The target was ribonuclease VapC from Hyphomicrobiales, or possibly one domain of it: MIAFFDTNILVYAQQEGEKAEISQDLIERGGRISAQVLNEMANVLGKKSGRNWDEIALALADIERALEPVSPLTAKTTVGALVLARDHGLAFYDALIVASAIEDGCDTLYSEDMQHGRRFGRLVIVNPFLPGTP

The starting binder was a nanobody, numbered sequentially along its chain: QVQLVESGGGLVQAGGSLRLSCTASGYISSSAALAWYRQAPGKERELVAAINGSRNTNYADSVKGRFTISRDNTKNTVSLQMDSLKPEDTAVYYCNAMWLDTGVLELRDFWGQGTQVTVSS

Here is the predicted structure of the unmutated complex.
Amino acid sequence: MIAFFDTNILVYAQQEGEKAEISQDLIERGGRISAQVLNEMANVLGKKSGRNWDEIALALADIERALEPVSPLTAKTTVGALVLARDHGLAFYDALIVASAIEDGCDTLYSEDMQHGRRFGRLVIVNPFLPGTP
Amino acid sequence: QVQLVESGGGLVQAGGSLRLSCTASGYISSSAALAWYRQAPGKERELVAAINGSRNTNYADSVKGRFTISRDNTKNTVSLQMDSLKPEDTAVYYCNAMWLDTGVLELRDFWGQGTQVTVSS
Repeated sequence: MIAFFDTNILVYAQQEGEKAEISQDLIERGGRISAQVLNEMANVLGKKSGRNWDEIALALADIERALEPVSPLTAKTTVGALVLARDHGLAFYDALIVASAIEDGCDTLYSEDMQHGRRFGRLVIVNPFLPGTP
Repeated sequence: QVQLVESGGGLVQAGGSLRLSCTASGYISSSAALAWYRQAPGKERELVAAINGSRNTNYADSVKGRFTISRDNTKNTVSLQMDSLKPEDTAVYYCNAMWLDTGVLELRDFWGQGTQVTVSS
């Protein structure tokens, strides 16, 4: 298994509770994220958690250390995401995350918000918070 | 049309080494994710190793430190060096190439036919 994480996995890992514990365990086992995931984290931490820019920078630095290397976004990633949005009905920023997972050669994308069990070639979406999911 | 052809499989003693090679006949994007999968009898196909267009590598935990994936874009080749082989590594090994093709606007996903690796104890 070579895993890629959606933004909400990282958001939950910053919190407390059952989803936080599951998310922290997944991150400890390793996986990949993209710069798009970091961008969304910064937005969530600023808008929903009320953190200032220094607190956001510290949080992102910790995430980057845990999940290096972080995959860059390129124009090719953007155009690839358009293929996914067109053909699979994904919201564009979800399509960017899926495109990055494909580019990294991952077989698993952990996400709560995308449909569990959905496939893009060999990549499968897994909701780790469903009962019976490891 | 892309065809992936694996080679280098065979029978080897435990602790031995093999090098798998996979060559593409046709266009593979330099940004493609290239991977090796394996499937043992009665088991699901599992990802073993992947290498992206920037040559960043990732490995399944069961093979870390023993297997090395590499790519040669000039020869359209992806290789898997397998060292310290164990009987548990016995499987059919498949080459995979996958990318979002921005020229024809399609998800491309190609598989080889597989090569048998058998590790005797």

The site on the target combined a largely hydrophobic helical surface (V79, G80, V83, L84, A99, I102) with charged neighbours (K76, R86, D104, R122) and the N-terminal I2. The binder's CDR3 covered the helices, while CDR2 lay near I2 and D104. All structures and binding outcomes here were computed, and none was measured. Each mutant was compared with the working design, the best one up to that point.

## Mutant 1

S31->D with L105->I was predicted to make a far poorer binder than the starting design. In CDR1, D31 added a salt bridge to serine's contact with target K76. In CDR3, I105 still touched target V83 and kept its backbone hydrogen bond to R86, which it now also packed against. These contacts did not explain the decline.

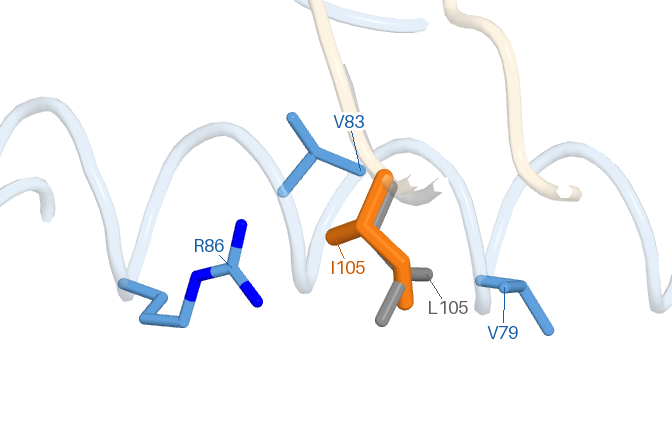
L105->I beside target V79, V83 and R86, with the old side chain gray, the new one orange and target residues blue. Throughout, dashed lines are the polar contacts of just the one model drawn; the discussion ignores those that don't recur across predictions.

## Mutant 2

Swapped into the working design, A50->E and L100->I impaired predicted binding. I100 met the same hydrophobic target residues as leucine. In CDR2, E50 kept alanine's contact with target G105 and reached I2, while binder N52 lost its hydrogen bond to target D104. A carboxylate without a positive partner may have been costly here.

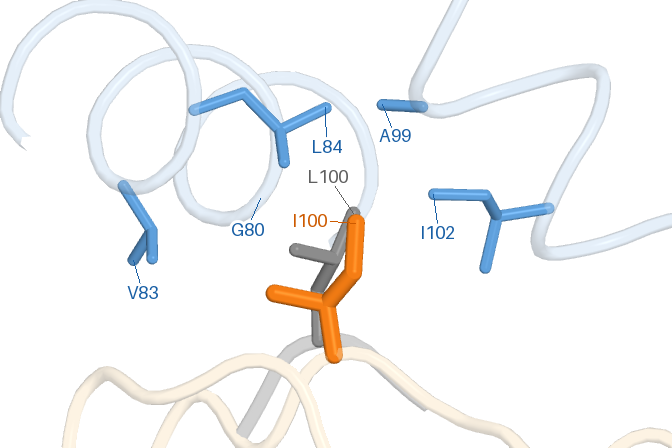
L100->I among target G80, V83, L84, A99 and I102.

## Mutant 3

T102->I with L105->I made predicted binding much weaker. The original CDR3 residues had rested on target V79 and V83, but the mutant could not be placed reliably. L105->I had now appeared in two large declines, suggesting that branching near the backbone suited this position poorly.

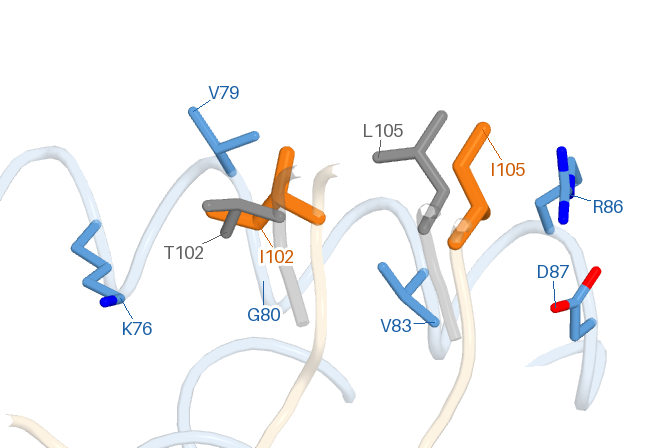
T102->I and L105->I near target K76, V79, V83 and R86.

## Mutant 4

The replacements were N58->Y and M98->I, and the computed outcome was essentially no change. In CDR2, Y58 extended asparagine's contact with target I2 to M1, hydrogen bonding to its backbone. In CDR3, I98 kept methionine's contacts with target I102 and R122 but lost G121. Gains and losses may have cancelled.

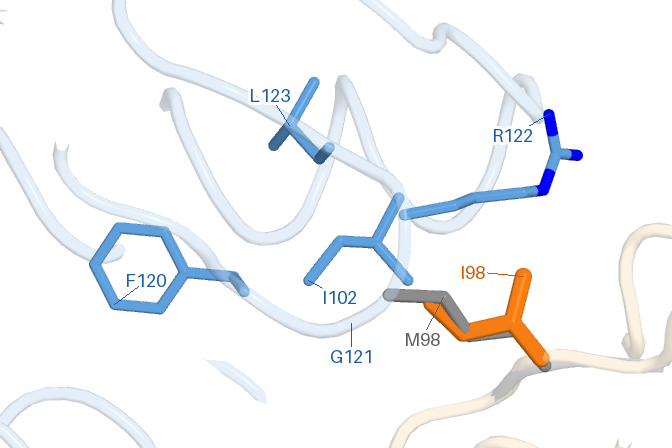
M98->I beside target I102, G121 and R122.

## Mutant 5

N56->R with N96->L was predicted to give a poorer binder. In CDR2, N56 had only grazed the target. R56 hydrogen bonded to the backbone of target V70 and touched P72, but brought its positive charge near R32. In CDR3, L96 lay against target R122 without asparagine's hydrogen bond. Either repulsion or the missing bond could have been responsible.

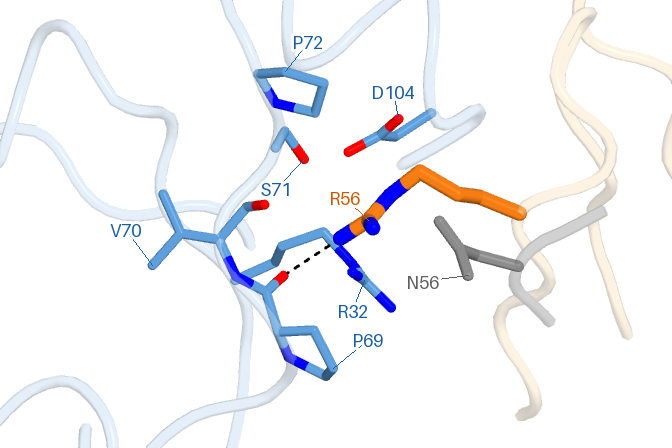
N56->R near target R32, V70 and P72.

## Mutant 6

N52->D and L105->S severely impaired modelled binding, leaving no trustworthy pose. N52 had hydrogen bonded to target D104, which an aspartate might repel. Serine at 105 would offer target V83 little of leucine's nonpolar surface.

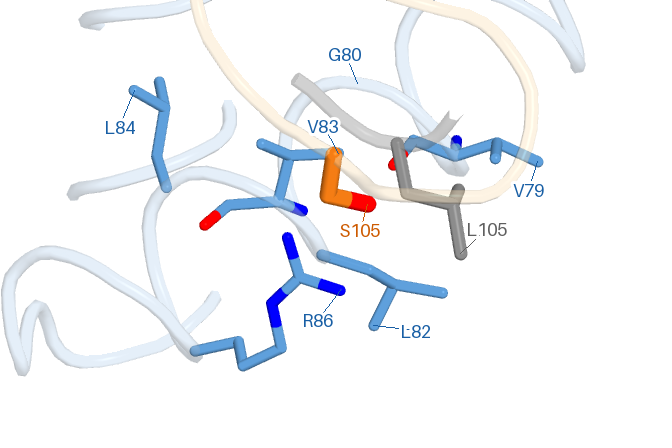
L105->S near target V83 and R86, with the mutant laid onto the earlier design's pose.

## Mutant 7

With Y59->F and L105->D, binding was expected to be far weaker. The binding position became uncertain, so new contacts could not be read. Y59, in CDR2, had scarcely reached target I2, which made a charge beside hydrophobic target V83 the more plausible culprit.

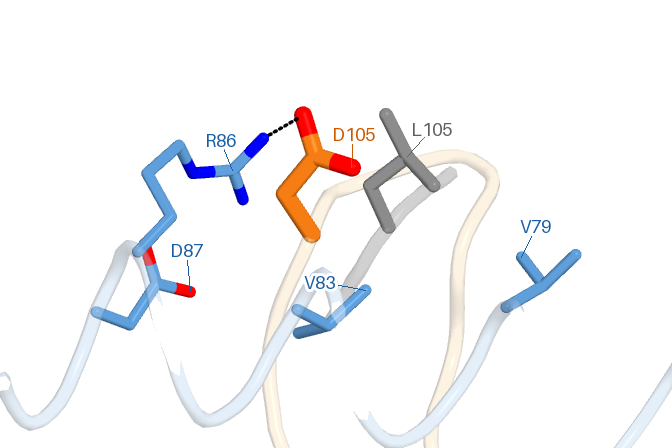
L105->D near target V79, V83, R86 and D87.

## Mutant 8

A50->Y and Y59->V brought a steep predicted decline and no dependable pose. Binder A50 had sat against target G105, where there may have been little room for anything larger, consistent with the earlier glutamate. Removing the peripheral Y59 ring could also have unsettled CDR2.

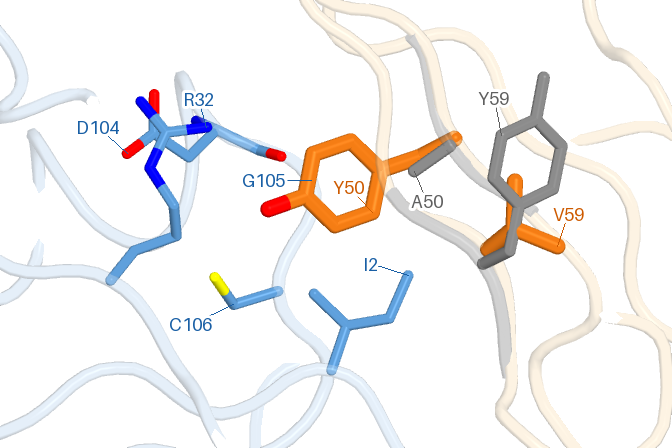
A50->Y and Y59->V near target I2, D104 and G105, with the mutant laid onto the earlier design's pose.

## Mutant 9

S31->D with N58->Y was predicted to make a better binder. D31 again formed a salt bridge with target K76, and Y58 covered M1 as well as I2, hydrogen bonding to the M1 backbone. Binder N52 shifted its hydrogen bond to the backbone of target D104. Both replacements had appeared before without a gain, suggesting that their partners mattered. This pair entered the working design.

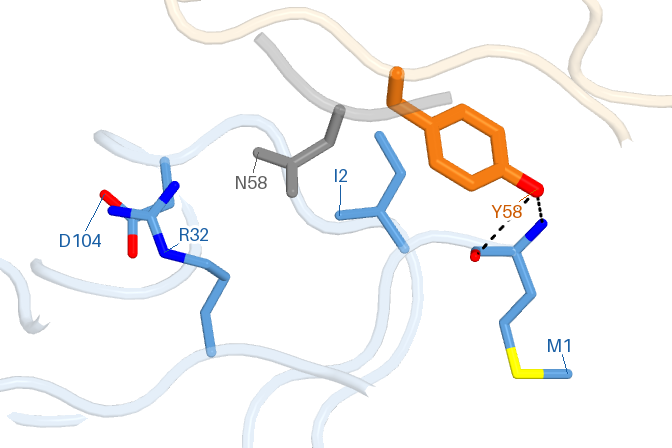
N58->Y beside target M1 and I2.

## Mutant 10

L100->I and D109->E, both in CDR3, boosted predicted binding and were carried forward. Leucine had touched target G80, L84, A99 and I102 in the working design, and isoleucine recovered V83 too. E109, like aspartate, touched target G121 and hydrogen bonded to the R122 backbone. Fuller hydrophobic packing may have helped, although L100->I had accompanied a decline when paired with A50->E.

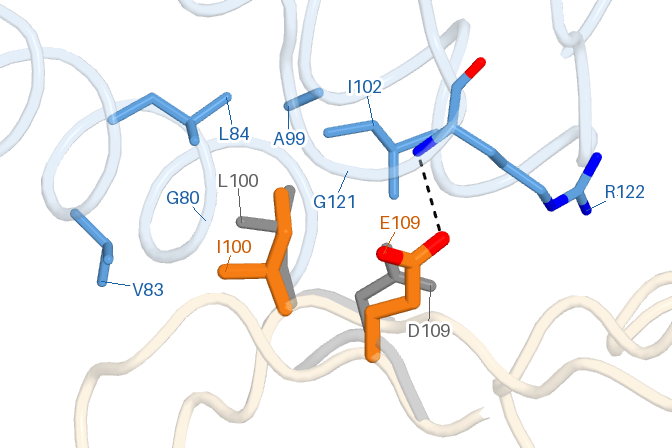
L100->I and D109->E with target V83, L84, I102, G121 and R122.

## Mutant 11

A35->V with N96->R made modelled binding much weaker. Position 35, in CDR1, stayed peripheral. R96 only brushed target G105 and R122, losing asparagine's hydrogen bond to R122, and framework Y37 lost its bond to the same residue. As with leucine at 96, the likely problem was depriving this target arginine of an acceptor.

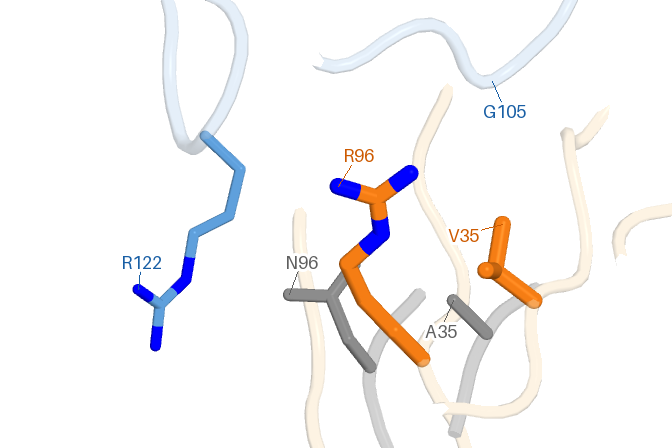
N96->R and A35->V near target G105 and R122.

## Mutant 12

The replacements W99->H and L105->Y, both in CDR3, led to a decline in computed binding. Position 99 hardly met target I102 with either side chain. Y105 retained leucine's contacts and added target V79, but binder N52 lost its hydrogen bond to the D104 backbone. The larger ring may have fitted less well despite its reach.

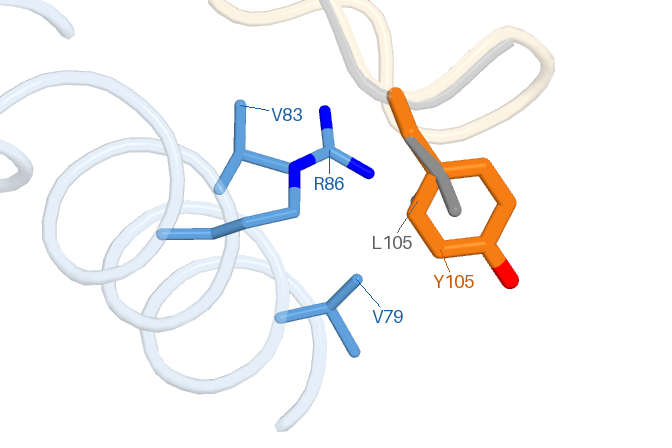
Target V79, V83 and R86 around L105->Y.

## Mutant 13

N56->W with M98->L was predicted to leave the binder improved, and both were kept. Where asparagine had skimmed target R32, tryptophan lay against I2, R32 and P69. L98 held on to target I102 but gave up G121. The broad, uncharged ring plausibly filled unused surface without the repulsion arginine had brought, though neither replacement was tested alone.

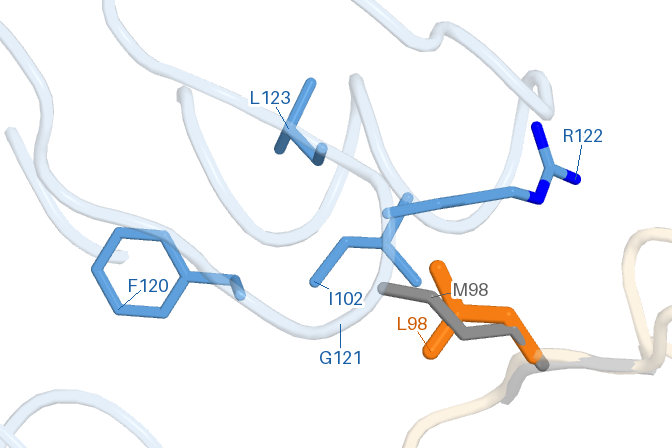
M98->L beside target I102, G121 and R122.

## Mutant 14

Y58->R and L107->E sharply impaired predicted binding. R58 touched target I2 but lost tyrosine's packing and hydrogen bond at M1. In CDR3, leucine had rested on target F120. E107 instead met L84 and hydrogen bonded to H88, close to the similarly charged D87. The new bond probably could not repay the lost packing and added repulsion.

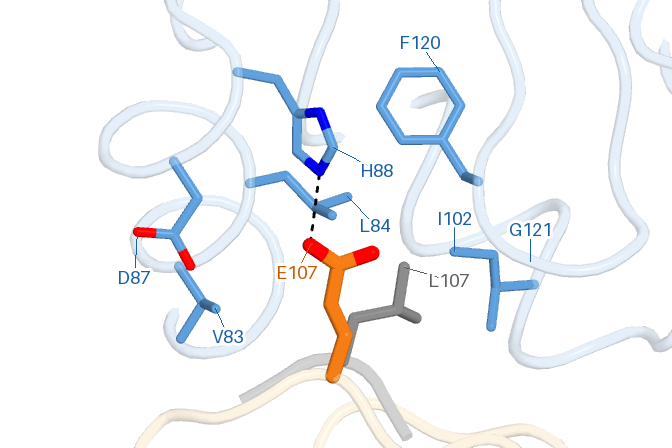
L107->E among target L84, D87, H88 and F120.

## Mutant 15

N52->A with L107->R was expected to weaken binding greatly, and no credible pose emerged. Alanine could not reproduce asparagine's hydrogen bond to the target D104 backbone. Arginine, like glutamate before it, put a charge where leucine had met target F120, probably a poor match for that aromatic surface.

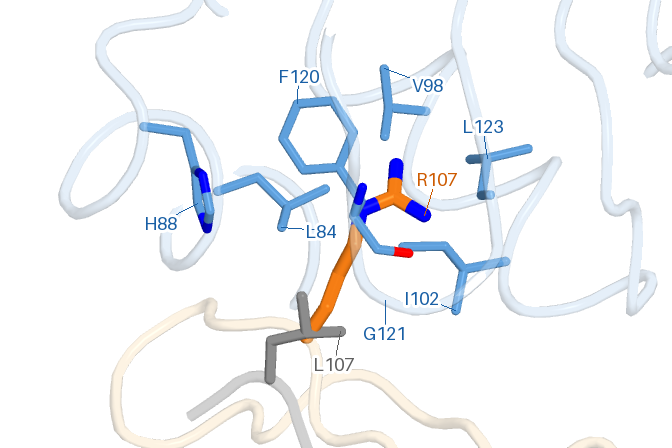
L107->R near target L84, H88 and F120, with the mutant laid onto the earlier design's pose.

## Mutant 16

A33->H and Y58->S produced a large predicted decline. In CDR1, alanine had barely reached the target, whereas H33 hydrogen bonded to R122 and the G105 backbone. However, S58 gave up target M1, and binder D31 and W56 lost packing against K76 and P69, respectively. These losses may have outweighed the new bonds.

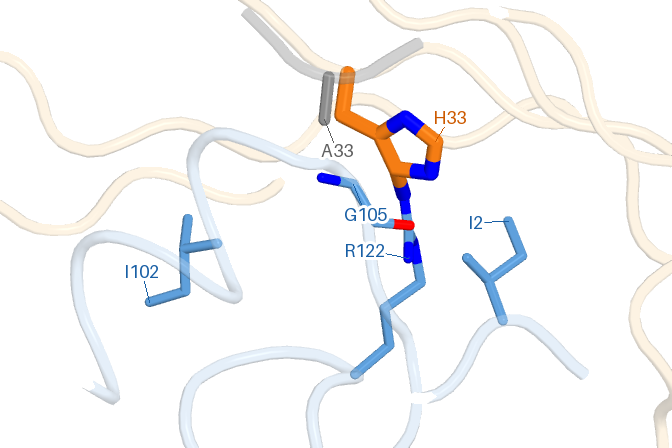
A33->H near target I102, G105 and R122.

## What the target wanted

The best design was mutant 13, carrying S31->D, N56->W, N58->Y, M98->L, L100->I and D109->E: QVQLVESGGGLVQAGGSLRLSCTASGYISSDAALAWYRQAPGKERELVAAINGSRWTYYADSVKGRFTISRDNTKNTVSLQMDSLKPEDTAVYYCNALWIDTGVLELREFWGQGTQVTVSS

It was predicted to bind far better than the starting design, with a confidently modelled interface.

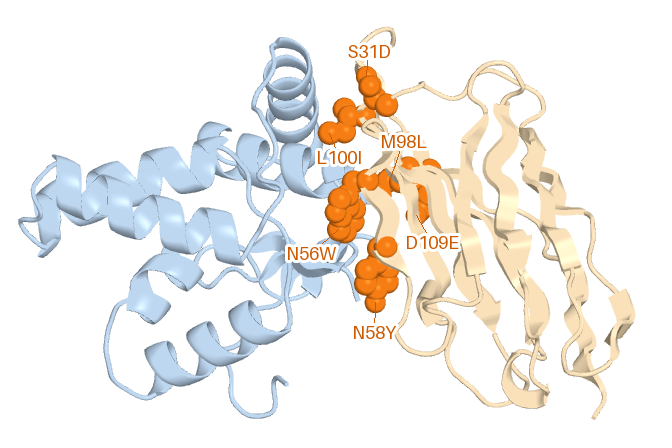
The final complex, with the target pale blue, the binder pale orange and side chains that differ from the start as orange spheres.

Because replacements came in pairs, individual preferences remained inferences. The predictions favored aliphatic CDR3 side chains on the target's hydrophobic surface: L98 on I102, I100 between the helices, L105 on V83 and L107 on F120. Every mutant that replaced L105 fared worse. In CDR2, they favored aromatic rings, with W56 against target I2, R32 and P69, and Y58 over M1 and I2.

Around this core, they favored matched polar partners: binder D31 for target K76, N52 for the D104 backbone, Y37 and N96 for R122, and E109 for the R122 backbone. They disfavored enlarging binder A50, burying charge at 105 or 107, and placing like charges near target R32, D87, D104 or R122.